# Binder design against a Bacteroidales periplasmic heavy metal sensor, mutant by mutant

The target is a periplasmic heavy metal sensor from Bacteroidales; the sequence below may be only one domain of it.

Target sequence: MKQLITLFIFFSTFSWCGLTYAQTVSPKAQNRLEQFKAEKRAYLIKEIGLTPAEEKQFFPLYEELQSKKFQLNRKVRGEMKRIAHSTMPVSENEYAASAAAINDLPLQEALLEKEYFEKFKKILSPKKMFLYKRAEALFAKKLLKDHRPAK

Starting minibinder, the first working design: MVEYFGAVFLEQFPNEDNPDQPDYKVHVLVERKDDDDDETVLYEHSFIVDTPALADKGVDLGDEAIERIKNGEIDIEDVDFDVDDDDVTLIV

The two are predicted to dock like this:
């Protein structure tokens, strides 16, 4: 009785794993993905000095902000690419709209940052808000330094 | 003398219309150090792809670009990535 139940569970999970594997990144890319996620999280906790209670409130909002910025960028850059690669005539109005959206993108990102800054202020002290903004500006350099071989 | 060090990272974002097929952002980071300077210059190329196969290719192309920069085969200032619906290519 128990062995038959176990066999059914293994068979089901194996079949589903096969389907998901066909739709997932390679082991190399998965490692890079997991590494970036873990290192960014650890870096922000350390540099801001987040307590466990602050982590639980901060990271859902932070991830929401990052997702909104990503979607905004994807939309603007996707339209720019469509126009640049178009084999059909592009109207002067389409050029004007895309140029305006590209130009406006830094402002729209800043408005998102400002909106979420007010949300983060309800969670973090002013000192931690400063450390958060500094940490963001320095992340790429820190990430690369952590992967450099020791001298 | 100029030295380069680089790494490639991958980021995943949810797709609201199809949560089982996320978007990916590939980050290609390269740091340039001149012997005469204590400071380094950071170069970042990033691009968005929407399939696991393109994410895999993007990571491999990023690694290739870094190695070719380090070997002096290509100039970091000339490097870009061209993303189409079904392909990604290294531009040099």
């Amino acid at each position: 009785m128990k062995q038959l139940i176990t066999l059914f569970i293994f068979f089901s999970t194996f079949s589903w794993c096969g389907l998901t594997y066909a739709q997932t990144v390679s082991p190399k890319a998965q490692n890079r993905l997991e590494q970036f996620k873990a290192e960014k999280r650890a870096y922000l906790i350390k540099e801001i000095g987040l307590t466990p209670a602050e982590e639980k409130q901060f990271f859902p909002l932070y991830e929401e902000l990052q997702s909104k910025k990503f979607q905004l960028n994807r939309k603007v850059r996707g339209e720019m690419k469509r126009i640049a690669h178009s084999t059909m005539p592009v109207s002067e109005n389409e050029y004007a709209a895309s140029a305006a959206a590209i130009n406006d993108l830094p402002l729209q990102e800043a408005l998102l940052e400002k909106e979420y800054f007010e949300k983060f202020k309800k969670i973090l002290s002013p000192k931690k808000m400063f450390l958060y903004k500094r940490a963001e500006a320095l992340f790429a350099k820190k990430l690369l330094k952590d992967h450099r071989p020791a001298k | 003398m100029v030295e380069y060090f680089g790494a490639v990272f991958l980021e995943q974002f949810p797709n609201e219309d199809n949560p089982d097929q996320p978007d990916y952002k590939v980050h290609v980071l390269v740091e340039r150090k001149d012997d005469d300077d204590d400071e380094t210059v950071l170069y970042e190329h990033s691009f968005i792809v929407d399939t696991p196969a393109l994410a895999d290719k993007g990571v491999d192309l990023g690694d290739e670009a870094i190695e070719r920069i380090k070997n002096g085969e290509i100039d970091i200032e000339d490097v870009d990535f061209d993303v189409d619906d079904d392909d990604v290519t290294l531009i040099v």

Everything below, structures and binding outcomes alike, was estimated computationally from predicted interfaces, and none of it has been measured.

## 1. D84S

This substitution was on strand 4 of the binder, where D84 only grazed the target's H85. Serine is smaller and has no charge.

The change was predicted to be neutral, and the working design stayed as it was. In the model, S84 sat more firmly against H85, and binder residue D17 formed a salt bridge with the target's R74. Against that, the backbone hydrogen bond from V83 to the target's K81 was lost. These gains and losses may roughly have cancelled out.

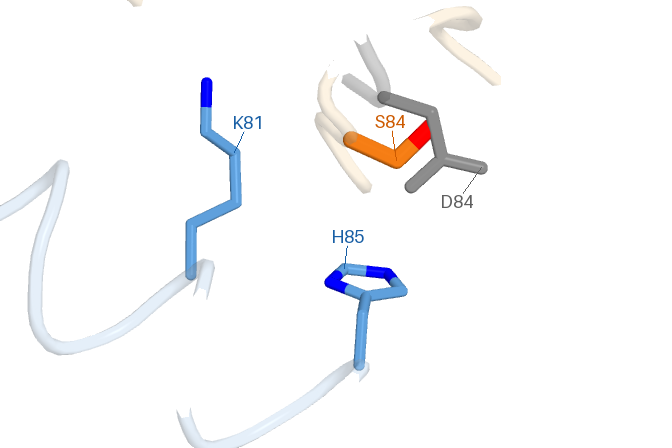
Close-up of D84S with the target's K81 and H85; the old side chain is gray, the new one orange and the target's residues blue. Dashes in these pictures mark polar contacts in a single prediction; the description keeps to bonds found in a majority of the models.

## 2. F13V

F13 lies on strand 1, and its ring was in contact with Q66, S67 and F70 of the target. The substitution put a much smaller, non-aromatic side chain in its place.

The modelled interface deteriorated, so F13 was kept. V13 still touched F70 but no longer reached Q66 or S67, and the binder's I48 lost its contact with R74. The likely reason is size: valine is too small to cover the surface that phenylalanine covered.

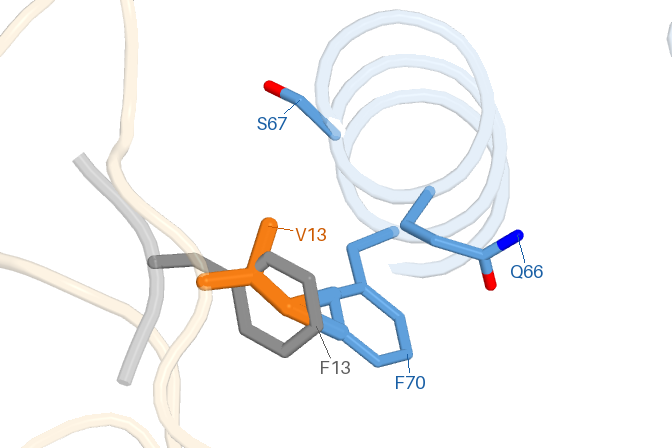
Close-up of F13V with the target's Q66, S67 and F70.

## 3. L10I and P52T

This mutant carried two substitutions. L10, on strand 1, was in contact with A29, R32 and L33 of the target. P52, at the binder's helix, sat against Q23, T24 and V25.

Together they were predicted to weaken binding, and neither was carried forward. I10 lost A29 but kept R32 and L33, while T52 lost Q23 but kept T24 and V25. Elsewhere, V59 came away from R32, and the V83 backbone hydrogen bond to K81 disappeared. Less contact on several fronts fits the result, but this mutant alone can't say which substitution did the harm.

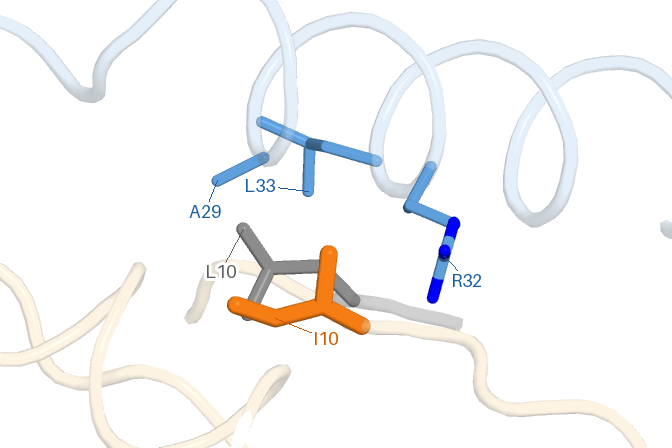
Close-up of L10I with the target's A29, R32 and L33.

## 4. G6V

G6 is on strand 1, next to F5, and made only slight contact with the target's L144. The substitution added a branched hydrophobic side chain where there had been none.

By the model, this mutant was less likely to bind, and the glycine stayed. V6 made no more of L144 than G6 had. Its neighbor F5 lost contact with both L144 and H147, and F13 lost S67. The added bulk probably disturbed the better-placed phenylalanine beside it.

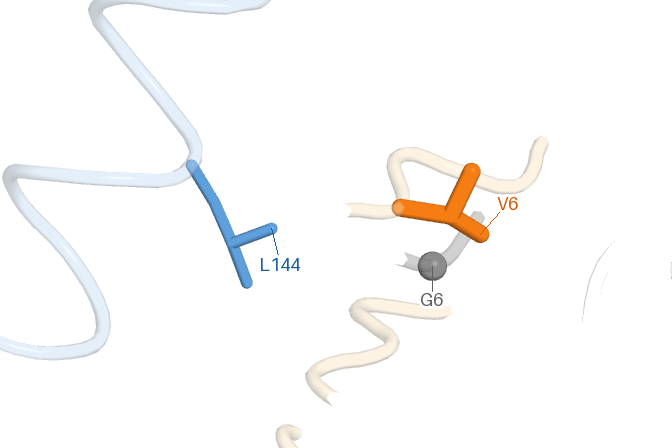
Close-up of G6V with the target's L144.

## 5. L29A

L29, on strand 2, rested against A140 and L144, a hydrophobic part of the target. Alanine keeps the hydrophobic character but loses most of the side chain.

Predicted binding was weaker, and the working design kept its leucine. A29 held on to L144 but not A140. F13 also lost Q66 and S67, and I48 lost R74. There were gains too: N15 made a hydrogen bond to R74, and E16 came into contact with Q71. These new polar contacts apparently did not make up for the lost hydrophobic contact.

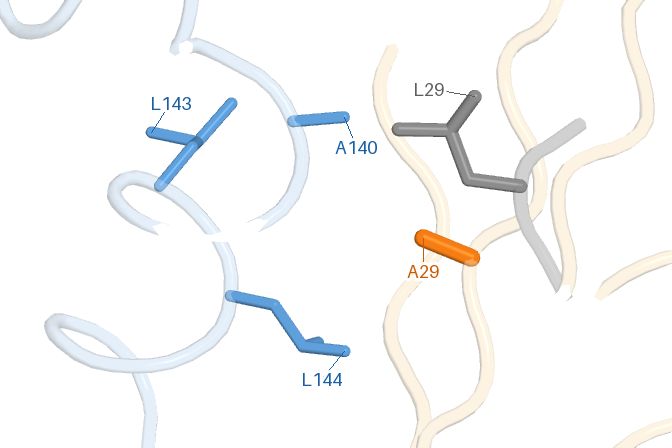
Close-up of L29A with the target's A140, L143 and L144.

## 6. V59L

V59 faces the target from the binder's helix, where it touched K28 and R32. Leucine is slightly larger and equally hydrophobic.

The model saw no real difference between the two, so V59 remained. L59 kept both contacts and added A29. Binder residue Y24 picked up L33 just as Q12 let go of it. With the chemistry unchanged and the contacts nearly balanced, a neutral result is unsurprising.

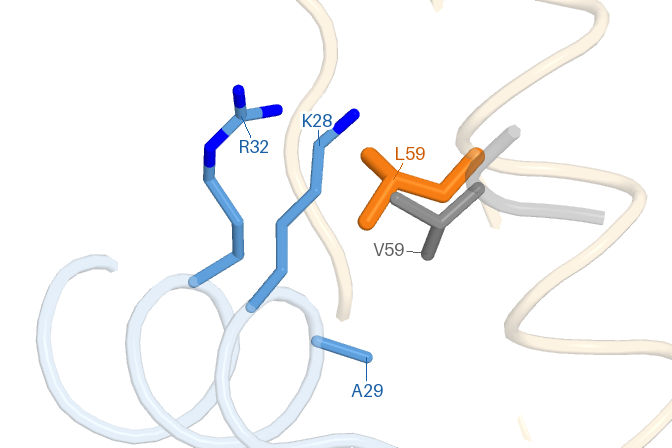
Close-up of V59L with the target's K28, A29 and R32.

## 7. L10I and P14K

L10I was tried again, this time with P14K. L10 touched A29, R32 and L33 as before. P14, in the loop after strand 1, used its backbone to hydrogen-bond to the target's Q71.

The pair was predicted to be neutral, and the working design did not change. I10 again gave up A29 and kept R32 and L33. K14 kept the backbone hydrogen bond to Q71, as might be expected of a contact that doesn't depend on the side chain. D17 gained a salt bridge with R74, while H27 lost F36 and V83 lost its hydrogen bond to K81. Since L10I was tolerated here, P52T becomes the likelier culprit in the earlier pair, though neither was tested alone.

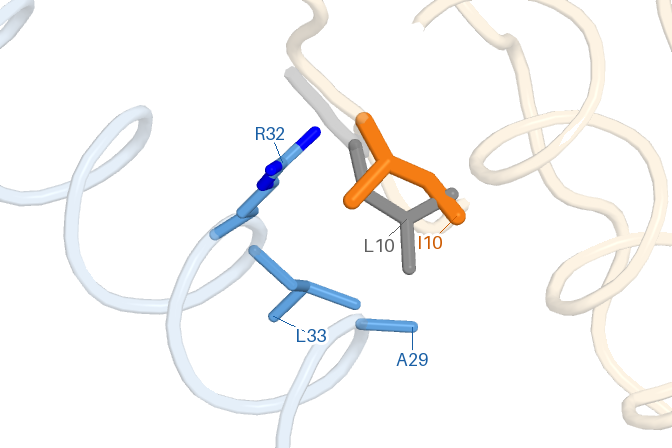
Close-up of L10I, from the mutant that also carried P14K, with the target's A29, R32 and L33.

## 8. I48P

I48 is on strand 3, where it was in contact with F70 and R74 of the target. Proline is more compact and more rigid, and its backbone has no N–H to offer.

The modelled interface improved, and this mutant became the working design. P48 kept F70 but lost R74. Around it, P14 moved into contact with S67 and K25 with F70, while F13 lost S67. With gains and losses this mixed, the contacts don't clearly explain the improvement.

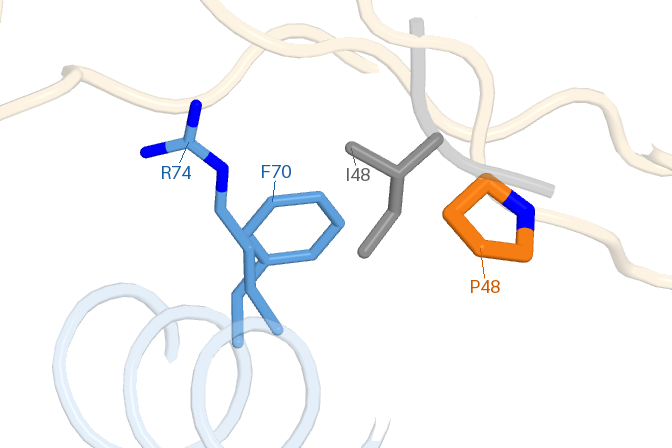
Close-up of I48P with the target's F70 and R74.

## 9. D56Q

With P48 in place, the next substitution fell on the binder's helix. D56 touched V25 and S26, and its side chain hydrogen-bonded to both the backbone and the side chain of S26. Glutamine is one carbon longer and uncharged.

This was predicted to be deleterious, and D56 was retained. Q56 kept contact with S26 and one hydrogen bond to its side chain, but lost the bond to the S26 backbone and the contact with V25. The longer side chain probably fits this spot less well.

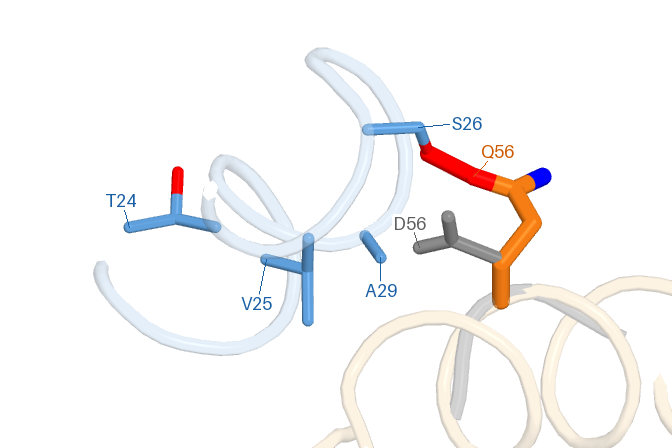
Close-up of D56Q with the target's T24, V25, S26 and A29.

## 10. D20N

D20 sits in a binder loop and had no steady contact with the target. Asparagine is almost the same size but has no charge.

Predicted binding was essentially unchanged, and the aspartate was left in place. N20 came only loosely near the target's T20 and A22. A residue with so little to do at the interface had little to lose.

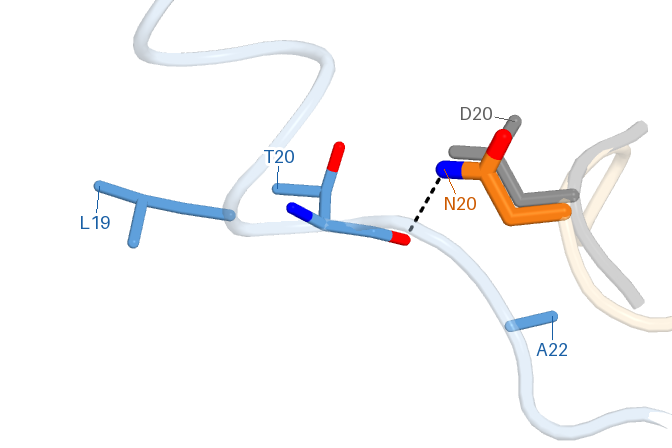
Close-up of D20N with the target's L19, T20 and A22.

## 11. D56N

This mutant returned to D56, with its contacts to V25 and S26 and its two hydrogen bonds to S26. Asparagine removes the charge, as glutamine did, but keeps the side chain the same length as aspartate's.

The model rated it level with the working design, which was not replaced. N56 reproduced every contact D56 had made, including both hydrogen bonds. Set beside D56Q, this suggests that side-chain length matters more here than negative charge.

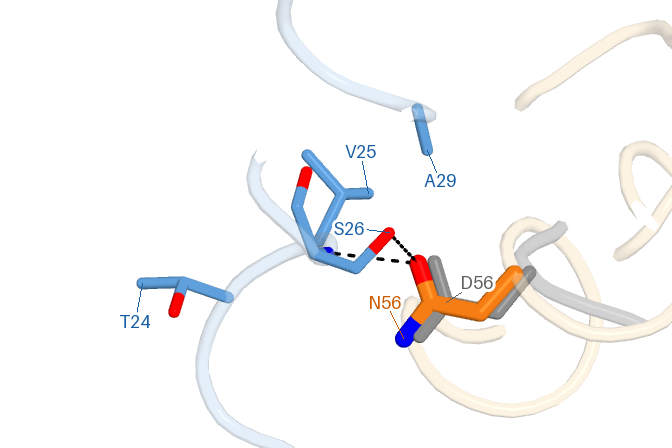
Close-up of D56N with the target's T24, V25, S26 and A29.

## 12. L42E

L42, on strand 3, was in contact with A140 and K141 of the target. The substitution swapped a hydrophobic side chain for a negatively charged one.

It was expected to make no difference to binding, and L42 stayed. E42 remained in contact with K141 and traded A140 for L144. An acidic side chain near a lysine is a reasonable match, which may have offset the lost hydrophobic character.

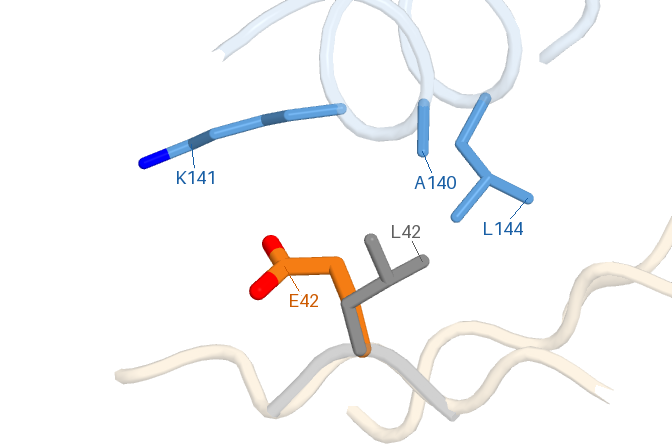
Close-up of L42E with the target's A140, K141 and L144.

## 13. A7V and D23L

This mutant combined two substitutions. A7, on strand 1, only skimmed L144. D23, on strand 2, touched F70 and R74 and formed a salt bridge with R74.

The pair was predicted to strengthen binding, and both substitutions entered the working design. V7 now reached H147. L23 gave up the salt bridge but still touched F70 and R74. F9 gained Q35 and F13 regained S67, while L42 lost K141. A hydrophobic side chain may suit the ring of F70 better than a charged one, but the two substitutions were never separated, so neither can claim the gain.

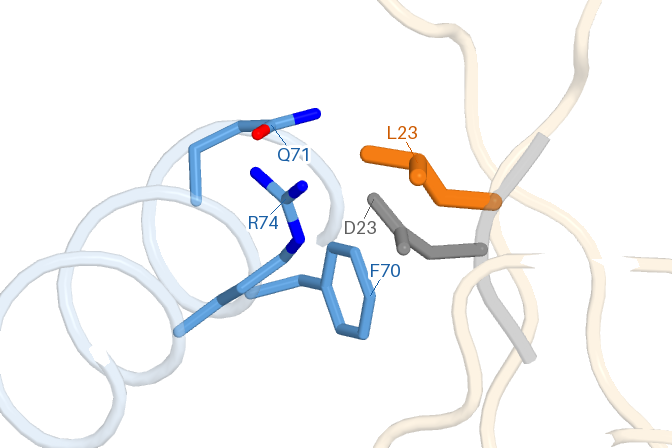
Close-up of D23L with the target's F70, Q71 and R74.

## 14. F13A

F13 came up again, with its ring against Q66, S67 and F70. Alanine goes further than valine did, leaving only a methyl group.

By the model, this mutant was less likely to bind, and F13 was kept once more. A13 touched only F70, as V13 had. The binder's K33 also ended up near the target's R148, where two positive charges would tend to repel. The main cause is probably again the loss of a large side chain.

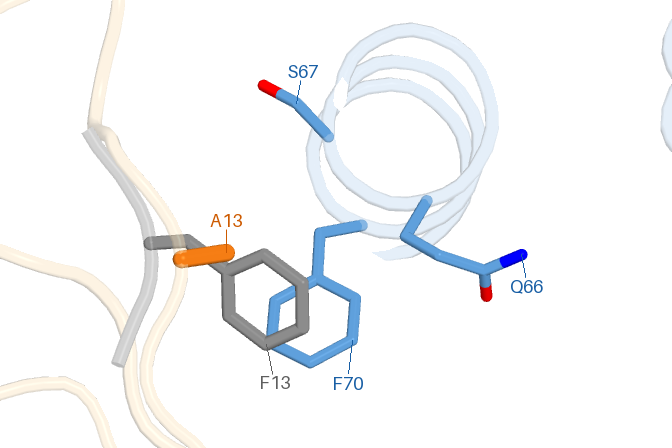
Close-up of F13A with the target's Q66, S67 and F70.

## 15. L29V and D60Y

In the working design, L29 was in contact with A140, L143 and L144. D60, on the binder's helix, formed a salt bridge with the target's K28. This mutant changed both at once.

The modelled interface deteriorated, and both original residues were kept. V29 touched only L144, Y60 had no steady contact with the target, and F9 lost Q35. A smaller hydrophobic side chain and a missing salt bridge could each have contributed, and this mutant doesn't show how much.

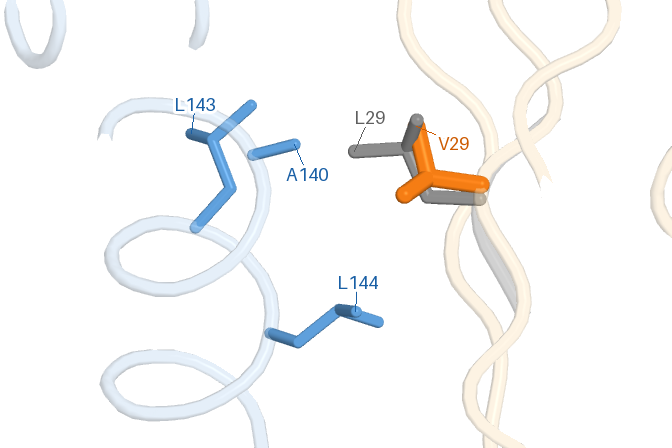
Close-up of L29V with the target's A140, L143 and L144.

## 16. P14K and P52A

P14 was hydrogen-bonded to Q71 through its backbone, and P52 sat against Q23, T24 and V25. Both were replaced together.

The change was predicted to be neutral, so the working design kept its two prolines. K14 retained the backbone hydrogen bond, and A52 kept all three of its neighbors. With the same contacts in place, there was little reason for the prediction to move.

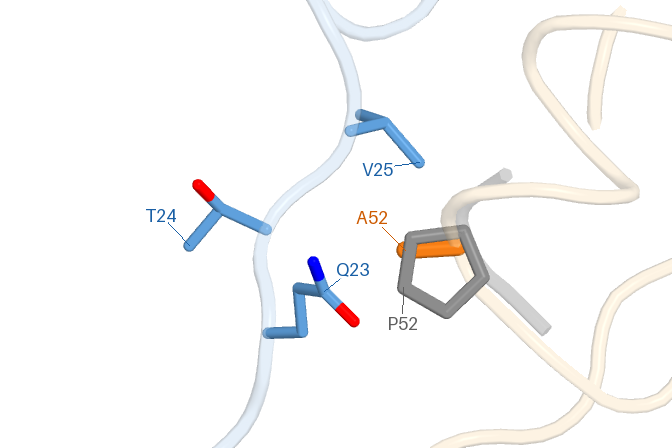
Close-up of P52A with the target's Q23, T24 and V25.

## 17. K25A

K25, on strand 2, was in contact with the target's F70. Alanine removes both the positive charge and most of the side chain's length.

Predicted binding held level, and K25 stayed. A25 still touched F70, and E11 gained a salt bridge with the target's K40. The lysine's charge and reach seem to have mattered little here.

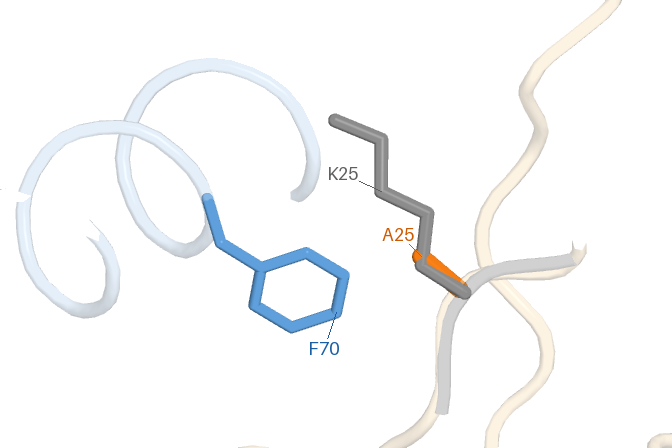
Close-up of K25A with the target's F70.

## The resulting design

The best design overall was the mutant that added A7V and D23L to I48P. It differs from the start at those three positions, and its predicted binding is far stronger.

Final design: MVEYFGVVFLEQFPNEDNPDQPLYKVHVLVERKDDDDDETVLYEHSFPVDTPALADKGVDLGDEAIERIKNGEIDIEDVDFDVDDDDVTLIV

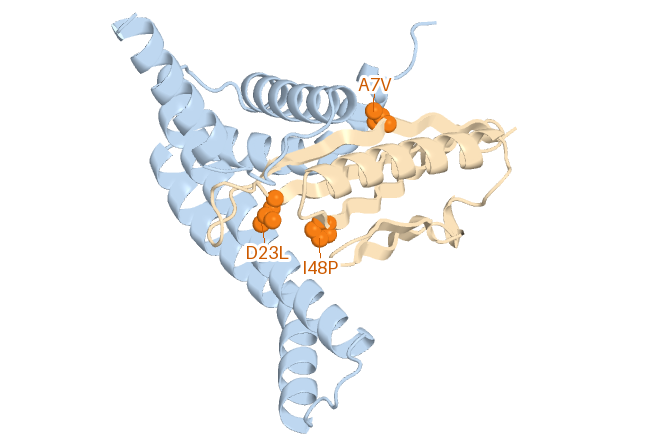
The whole final complex, with the target in pale blue, the binder in pale orange and the side chains that differ from the start as orange spheres.

## What this target wants from a binder

The predictions favor a large aromatic side chain at binder position 13, against Q66, S67 and F70. Both smaller replacements, valine and alanine, were predicted to bind less well. Position 29 favors leucine against A140, L143 and L144: alanine alone was worse, and valine was worse in a pair that also removed the D60 salt bridge with K28.

Near F70, proline at position 48 was favored on its own. Leucine at 23 was favored too, but only together with valine at 7. The target's R74 need not go without a partner, since D50 forms a salt bridge with it in the final model.

Position 56 calls for a short polar side chain that can hydrogen-bond to S26. Aspartate and asparagine were rated alike, and the longer glutamine was worse. Position 6 is best left as glycine, because valine there was predicted to cost contacts made by F5.

Other positions look more forgiving. Valine or leucine served at 59, leucine or glutamate at 42, and lysine or alanine at 25. Position 14 accepted lysine in two pairs, consistent with a contact made by the backbone. Position 52 accepted alanine in a pair, while threonine there appeared only in a pair that did worse, so it remains under suspicion rather than ruled out.

The main things to avoid, then, are shrinking the hydrophobic side chains at 13 and 29, adding bulk at 6, and lengthening the side chain at 56.